# Fitting a helical minibinder to the Pam3 gp18 plug domain

The chemical problem at this site was a mixed surface: nonpolar side chains on β-strands, bordered by charged residues and exposed loop backbone. A binder had to cover the greasy part while accommodating the polar groups around it. The target was a cyanophage baseplate Pam3 plug gp18 domain-containing protein from Myxococcia, possibly just one domain of it. Nothing was measured, and both the structures and the binding outcomes came from computation.

Target sequence: MIFTVPCTPDGASRWTQTSALDGVNFVLTFDWNQRMGRWMLSLADSRGGAIRSGMILNVDVPLLRGVVDSRRPRGELVVMDASGAGDLDPGFSDLGSRFLLLYLDAAELGR

Starting 75-residue minibinder: SFLEKRKKQLKELIDEAREIYRNGDGTEEEIEEIERKARKIMRQYRKENGGKPYIEMEALRVRLKVILSDIRAAQ

Modelled complex:
Amino acid sequence: MIFTVPCTPDGASRWTQTSALDGVNFVLTFDWNQRMGRWMLSLADSRGGAIRSGMILNVDVPLLRGVVDSRRPRGELVVMDASGAGDLDPGFSDLGSRFLLLYLDAAELGR
Amino acid sequence: SFLEKRKKQLKELIDEAREIYRNGDGTEEEIEEIERKARKIMRQYRKENGGKPYIEMEALRVRLKVILSDIRAAQ
Repeated sequence: MIFTVPCTPDGASRWTQTSALDGVNFVLTFDWNQRMGRWMLSLADSRGGAIRSGMILNVDVPLLRGVVDSRRPRGELVVMDASGAGDLDPGFSDLGSRFLLLYLDAAELGR
Repeated sequence: SFLEKRKKQLKELIDEAREIYRNGDGTEEEIEEIERKARKIMRQYRKENGGKPYIEMEALRVRLKVILSDIRAAQ
């Protein structure tokens, strides 16, 4: 299953949300790094226990590669440029619109 | 429709990539050929759709790219 993880920043430079991945709740924190001009994502379990912090949101990059924590979702998180232009990574204002955070479950990946 | 045809072609490449990953025997040449075919399909779809993106096609491209990345990382 491929699905979009909703991102609802409402103009905030940092927010936290709970998202269900494979029917399991995870805590996702999005944080705008002004110096780098990039969004950062941190992933935690449902109790707030950190799994991986400070993942840079670049287009087409598997965010969970190399995460060996047994609590991680079995699939993959990846940012897609829904415009198809392929020229930029998410800016401050277009995460959740032009740039979508996708979750690809293990079956989609053949894992 | 043209979009259904291009979706089917891309899904066939995804299935090929999944089989390579599952078997663990992919070569760089096979990966590069799948990438070349996928780029051609994406160019054709975008041209046929008047330059307008179709979210399902863009998602399939990303899915394929992640699988190919998995194959490379396993080598």

The binder's third helix lay across the target's strands, with further contacts from helices 1 and 2 and a loop. Each mutant carried one substitution and was compared with the current lead, initially the starting design.

## The Ser83 loop and the Asp60 edge

The Pro53 to Asp mutant, set against the current lead, was a weaker predicted binder. Pro53, in a binder loop, had rested on target Ser83, whereas aspartate only grazed Ala82 and Ser83. Binder Glu58 picked up a contact with target Gly84, but this apparently did not make up for losing the proline.

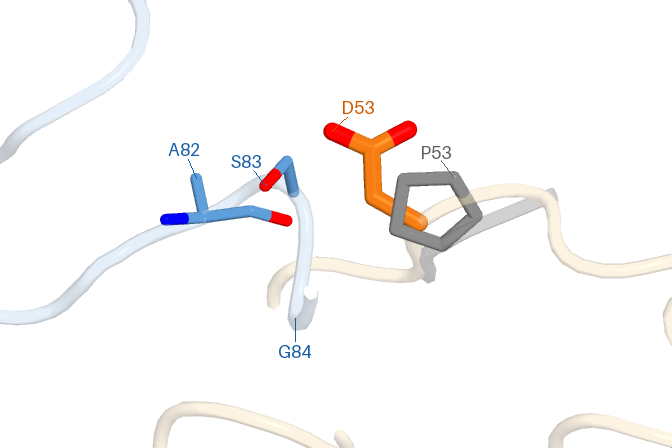
Pro53 to Asp beside target Ala82, Ser83 and Gly84, with the old side chain gray, the new one orange and target residues blue. Throughout, dashed lines are the polar contacts of just the one model drawn; the discussion ignores those that don't recur across predictions.

With Arg61 to Gln installed in helix 3, predicted binding was about the same. Arginine had formed a salt bridge with target Asp60, while glutamine found no stable partner, and binder Tyr21 also left target Arg111. Binder Lys65 paired with Asp60 too, which may have made the arginine redundant.

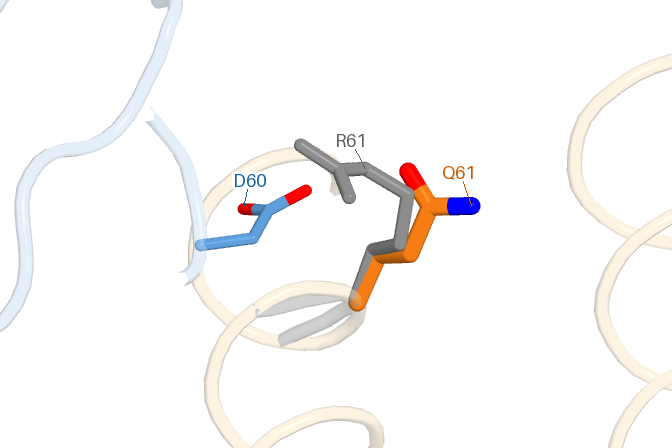
Arg61 to Gln near target Asp60.

When Arg46 to Asn was made in helix 2, predicted affinity fell. Arginine had lain against target Gly84 and hydrogen-bonded to its backbone. Asparagine can donate hydrogen bonds as well, but it made no lasting contact, probably because it was too short to reach.

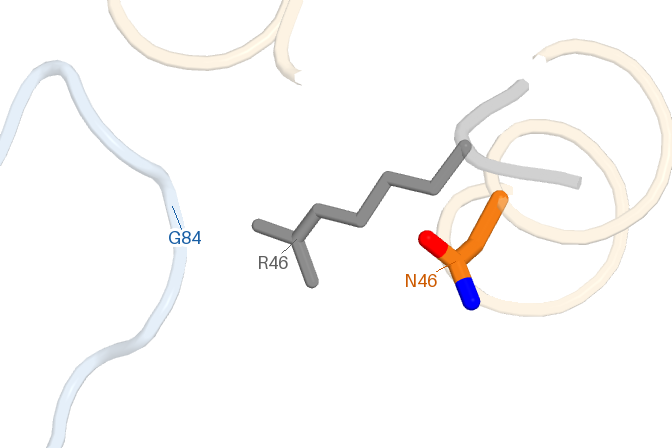
Arg46 to Asn near target Gly84.

## Helix 3, its preceding loop and the strand face

For the Val62 to Phe mutant, modelled engagement of the target waned sharply. This helix 3 valine had sat on target Val78 and Met80. The ring kept both and added target Asp60, Pro62, Glu76 and Leu104, but the binder shifted. Binder Arg18 moved its backbone hydrogen bond from target Ala107 to Leu109, and binder Arg63 lost its salt bridge to target Glu108. The ring was probably too large to fit without displacing the helix.

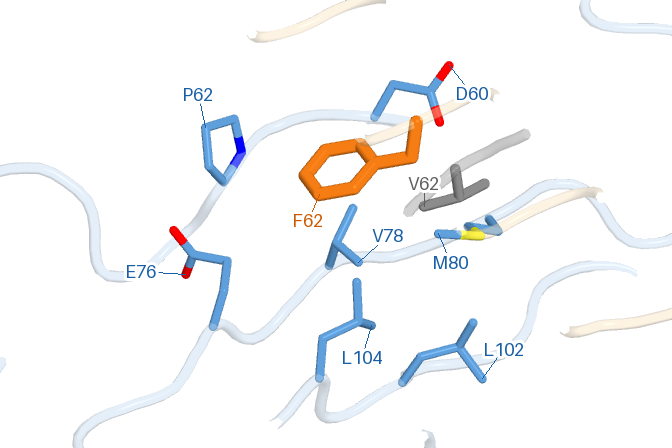
Val62 to Phe among target Asp60, Pro62, Glu76, Val78, Met80, Leu102 and Leu104.

The Pro53 to Lys mutant was a drop, predicted to bind far worse. Lysine still lay against target Ser83, so the contacts did not explain the loss. With both charges now disfavored here, one possibility was that proline's restricted backbone helped shape the binder loop.

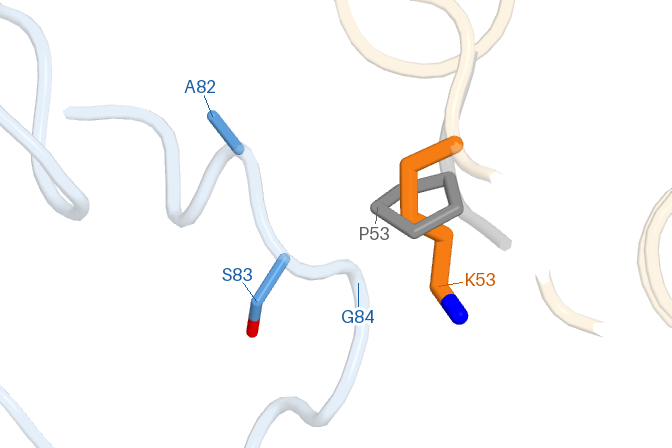
Pro53 to Lys beside target Ala82, Ser83 and Gly84.

Compared with the current lead, the Val66 to Arg mutant was a much weaker binder in the prediction. Valine, on helix 3, had nestled among target Glu76, Val78, Leu104 and Leu109. The mutant could not be placed reliably, so its contacts were unknown. A long, charged side chain presumably suited this mostly nonpolar spot poorly, even with a glutamate nearby.

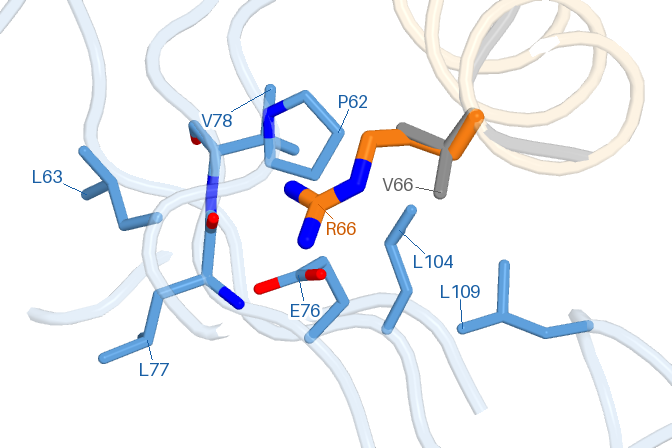
Val66 to Arg, overlaid on the earlier design's pose, with target Pro62, Glu76, Val78, Leu104 and Leu109.

With Glu58 to Lys in helix 3, the binder was expected to be far inferior. Glutamate had only skimmed target Met80, Asp81, Ala82 and Gly84. Lysine formed a salt bridge with target Asp60 and leaned on Met80, but the binder moved: its Val62 lost Met80, and its Arg18 and Tyr21 lost target Ala107 and Arg111. The new ion pair seemed to come at the expense of the overall fit.

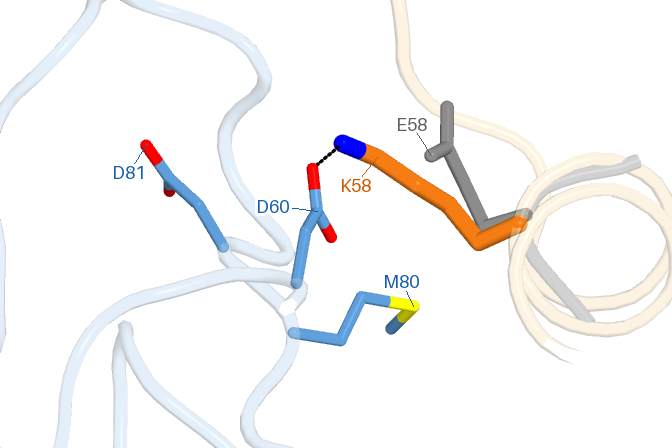
Glu58 to Lys near target Asp60, Met80 and Asp81, with the old binder overlaid on the new pose.

Ala59 to Met modified the next position along, and predicted affinity rose. Alanine had scarcely reached target Ile2, Met80 and Leu102, whereas methionine packed against all three. Its flexible, nonpolar chain probably filled space that the methyl group had left empty. Nearby, binder Arg63 gained target Leu104, while binder Val66 traded that residue for target Pro62. This mutant became the current lead, and Met59 was carried forward.

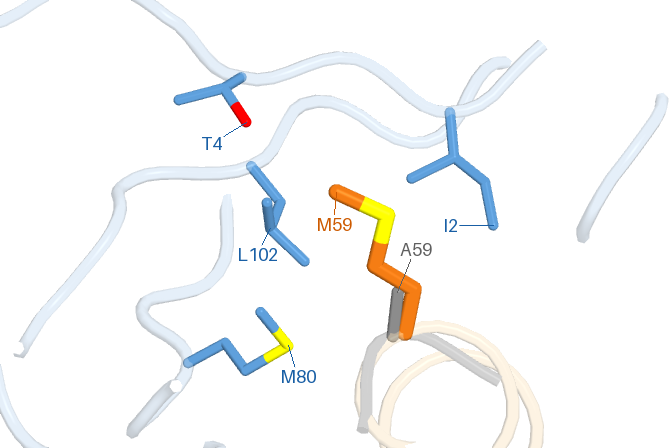
Ala59 to Met among target Ile2, Thr4, Met80 and Leu102.

Modelled engagement by the Arg61 to Asn mutant stayed essentially unchanged. Like glutamine earlier, asparagine gave up the salt bridge to target Asp60 and made no persistent contact in its place. Two neutral replacements now suggested that this ion pair contributed little.

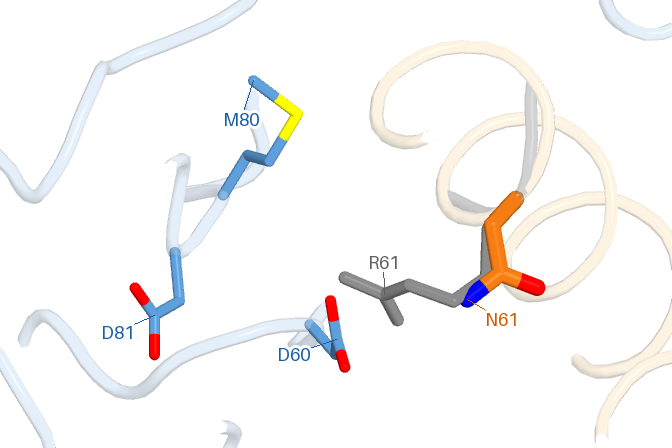
Arg61 to Asn near target Asp60, Met80 and Asp81.

## The target's C-terminal end and flanking loops

The Ile67 to Tyr mutant was one to drop, with weaker predicted binding. Both side chains touched target Leu109 from helix 3, but with tyrosine present, binder Val66 lost Leu109 and regained Leu104. Binder Arg18 and Tyr21 also lost their contacts with target Ala107 and Arg111. The larger ring may have crowded the end of the target chain.

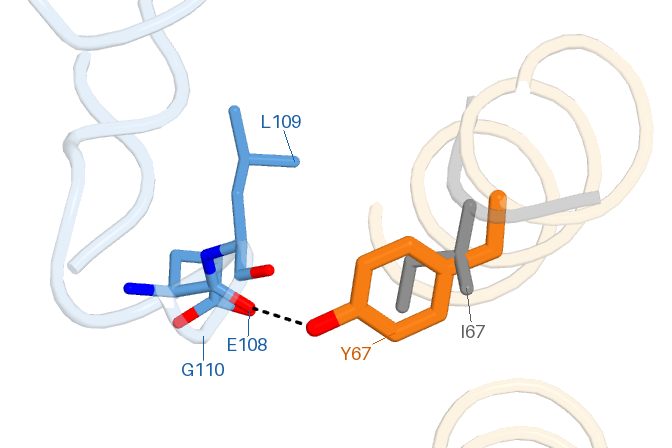
Ile67 to Tyr beside target Glu108, Leu109 and Gly110.

The Ala73 to Gly mutant, set against the current lead, was a roughly equivalent predicted binder. Alanine, near the end of helix 3, had touched target Arg65, which glycine hardly reached. Binder Val66 also lost target Pro62. Neither contact appeared to matter much.

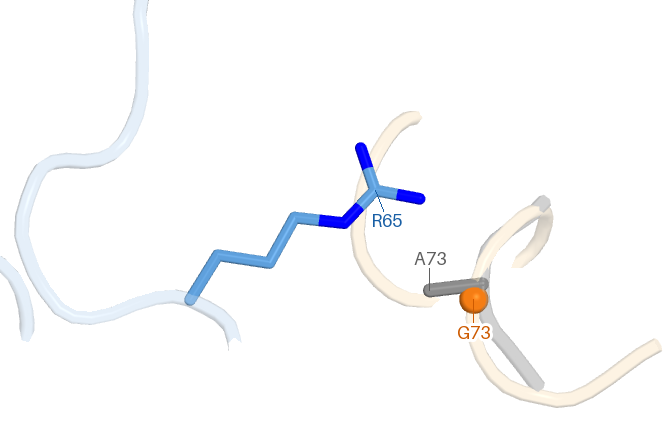
Ala73 to Gly beside target Arg65.

With Tyr21 to Phe installed in helix 1, the binder was expected to hold the target about as well. Tyrosine had rested on target Arg111, while phenylalanine only brushed Gly110 and Arg111. The hydroxyl and the closer contact both looked dispensable.

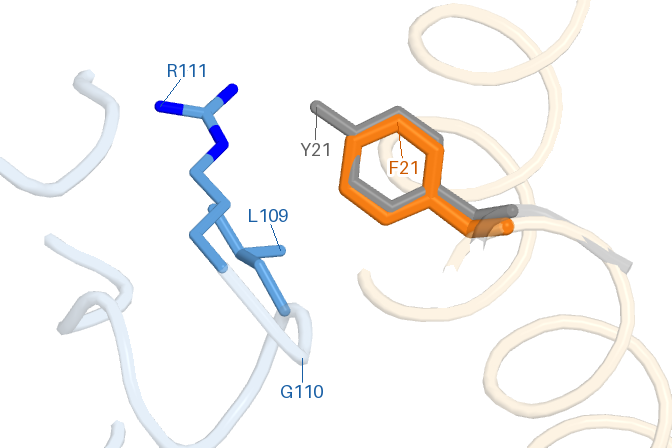
Tyr21 to Phe near target Leu109, Gly110 and Arg111.

When Pro53 to Leu was introduced in the binder loop, predicted affinity fell. Leucine kept the contact with target Ser83 and added Gly84, while binder Arg46 stopped packing on Gly84. Acidic, basic and nonpolar replacements had now all fared worse, which pointed to proline's compact shape or backbone restraint as the useful feature.

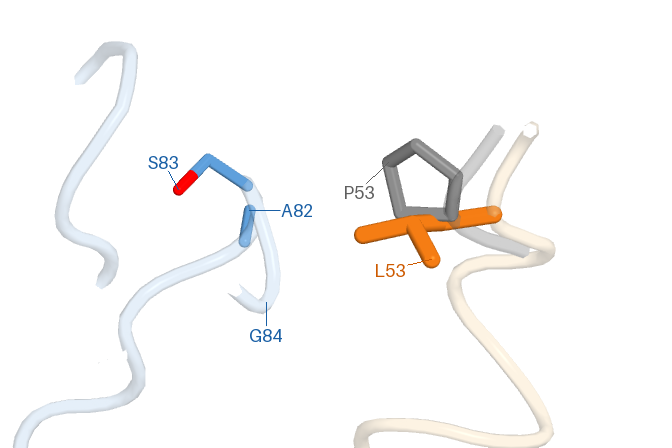
Pro53 to Leu beside target Ala82, Ser83 and Gly84.

## Along the contact face of helix 3

For the Glu58 to Trp mutant, computed engagement weakened greatly. In the current lead, glutamate lay against target Met80. Tryptophan spread over target Val78, Met80, Leu102 and Leu104 and hydrogen-bonded to Asp60. Meanwhile, binder Arg61 lost Asp60, and binder Arg18 and Tyr21 lost target Ala107 and Arg111. As with lysine, reaching further into the interface from this position seemed to disturb how the rest of the binder sat.

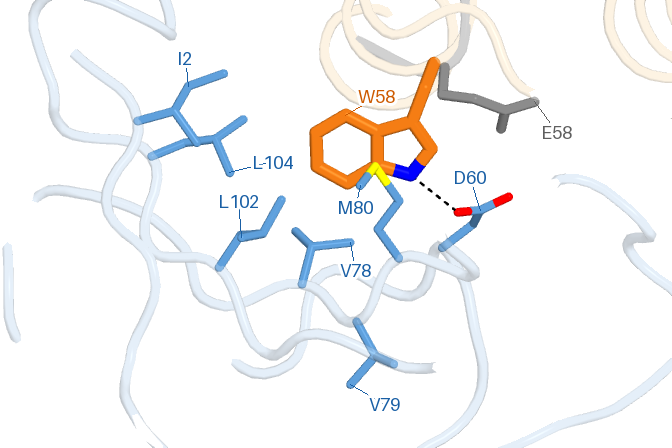
Glu58 to Trp near target Asp60, Val78, Met80, Leu102 and Leu104, with the old binder overlaid on the new pose.

The Val66 to Glu mutant was a drop, predicted to bind far worse. Valine had contacted target Pro62, Glu76, Val78 and Leu109, and the mutant again yielded no trustworthy placement. Repulsion from Glu76 may have contributed, but arginine had also done badly here. The simpler inference was that this position needed a compact, uncharged side chain.

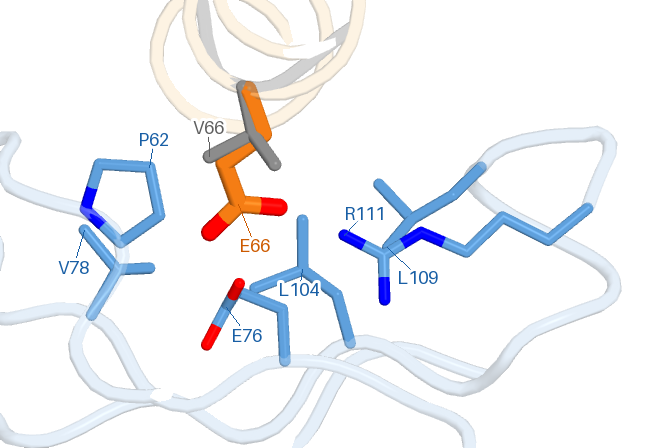
Val66 to Glu, overlaid on the earlier design's pose, with target Pro62, Glu76, Val78, Leu104, Leu109 and Arg111.

The Arg63 to Leu mutant, set against the current lead, was a stronger predicted binder. Arginine had touched target Ile2, Leu104 and Glu108, forming both a salt bridge and a backbone hydrogen bond with Glu108. Leucine kept only the packing on Ile2 and Glu108, and binder Arg18 took over both polar interactions, leaving target Ala107. Binder Tyr21 and Arg46 lost their packing on target Arg111 and Gly84. The gain plausibly came from putting a nonpolar side chain beside Ile2 while another arginine satisfied Glu108. Leu63 was kept.

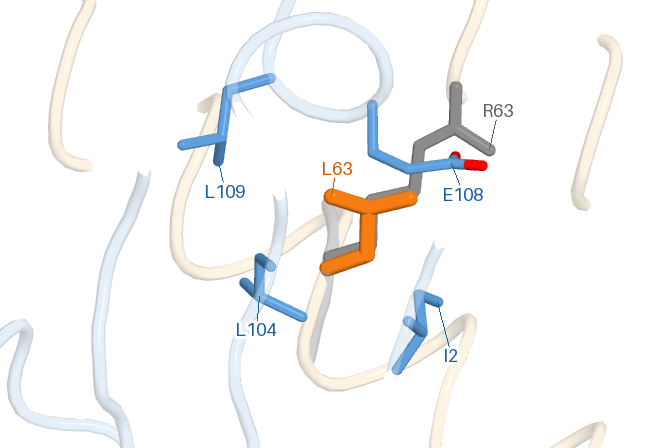
Arg63 to Leu among target Ile2, Leu104, Glu108 and Leu109.

## What the target wanted from a binder

The best design overall combined Ala59 to Met with Arg63 to Leu. It was predicted to bind far better than the starting design, and its interface was modelled with confidence.

Final sequence: SFLEKRKKQLKELIDEAREIYRNGDGTEEEIEEIERKARKIMRQYRKENGGKPYIEMEMLRVLLKVILSDIRAAQ

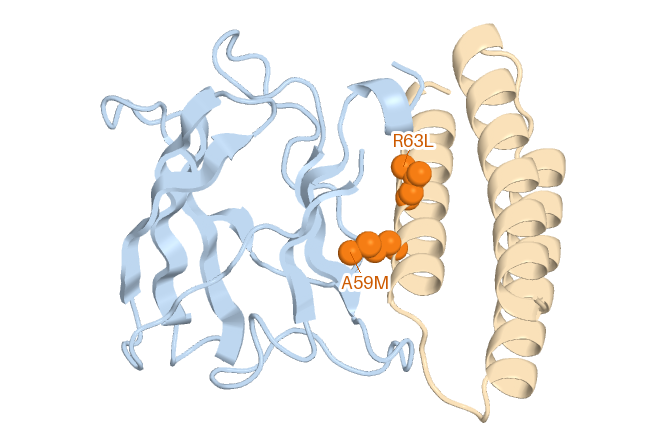
The whole final complex, with the target pale blue, the binder pale orange and the side chains that differ from the start as orange spheres.

The predictions favored a nonpolar stripe on helix 3, sized to fit the target. Binder Met59 reached target Ile2, Met80 and Leu102, and Leu63 sat beside Ile2. The compact binder residues Val62 and Val66 covered target Val78 and its neighbors, while Ile67 met Leu109.

At the rim, they favored proline at binder position 53 and the long reach of Arg46, which in the final model hydrogen-bonded to the backbone of target Ser83. Binder Arg18 paired with target Glu108, Lys65 with Asp60, and Ser69 and Asp70 with Arg65, with Asp70 also reaching Arg111. Those four binder residues were never substituted, so their individual worth remained untested. Positions 21, 61 and 73 tolerated the changes tried.

The predictions disfavored either charge at binder position 66, aromatic rings at 62 or 67, lysine or tryptophan in place of Glu58, and every replacement tried for Pro53. Extra contacts were favored where they appeared to fill a gap, and disfavored where they disturbed the existing fit.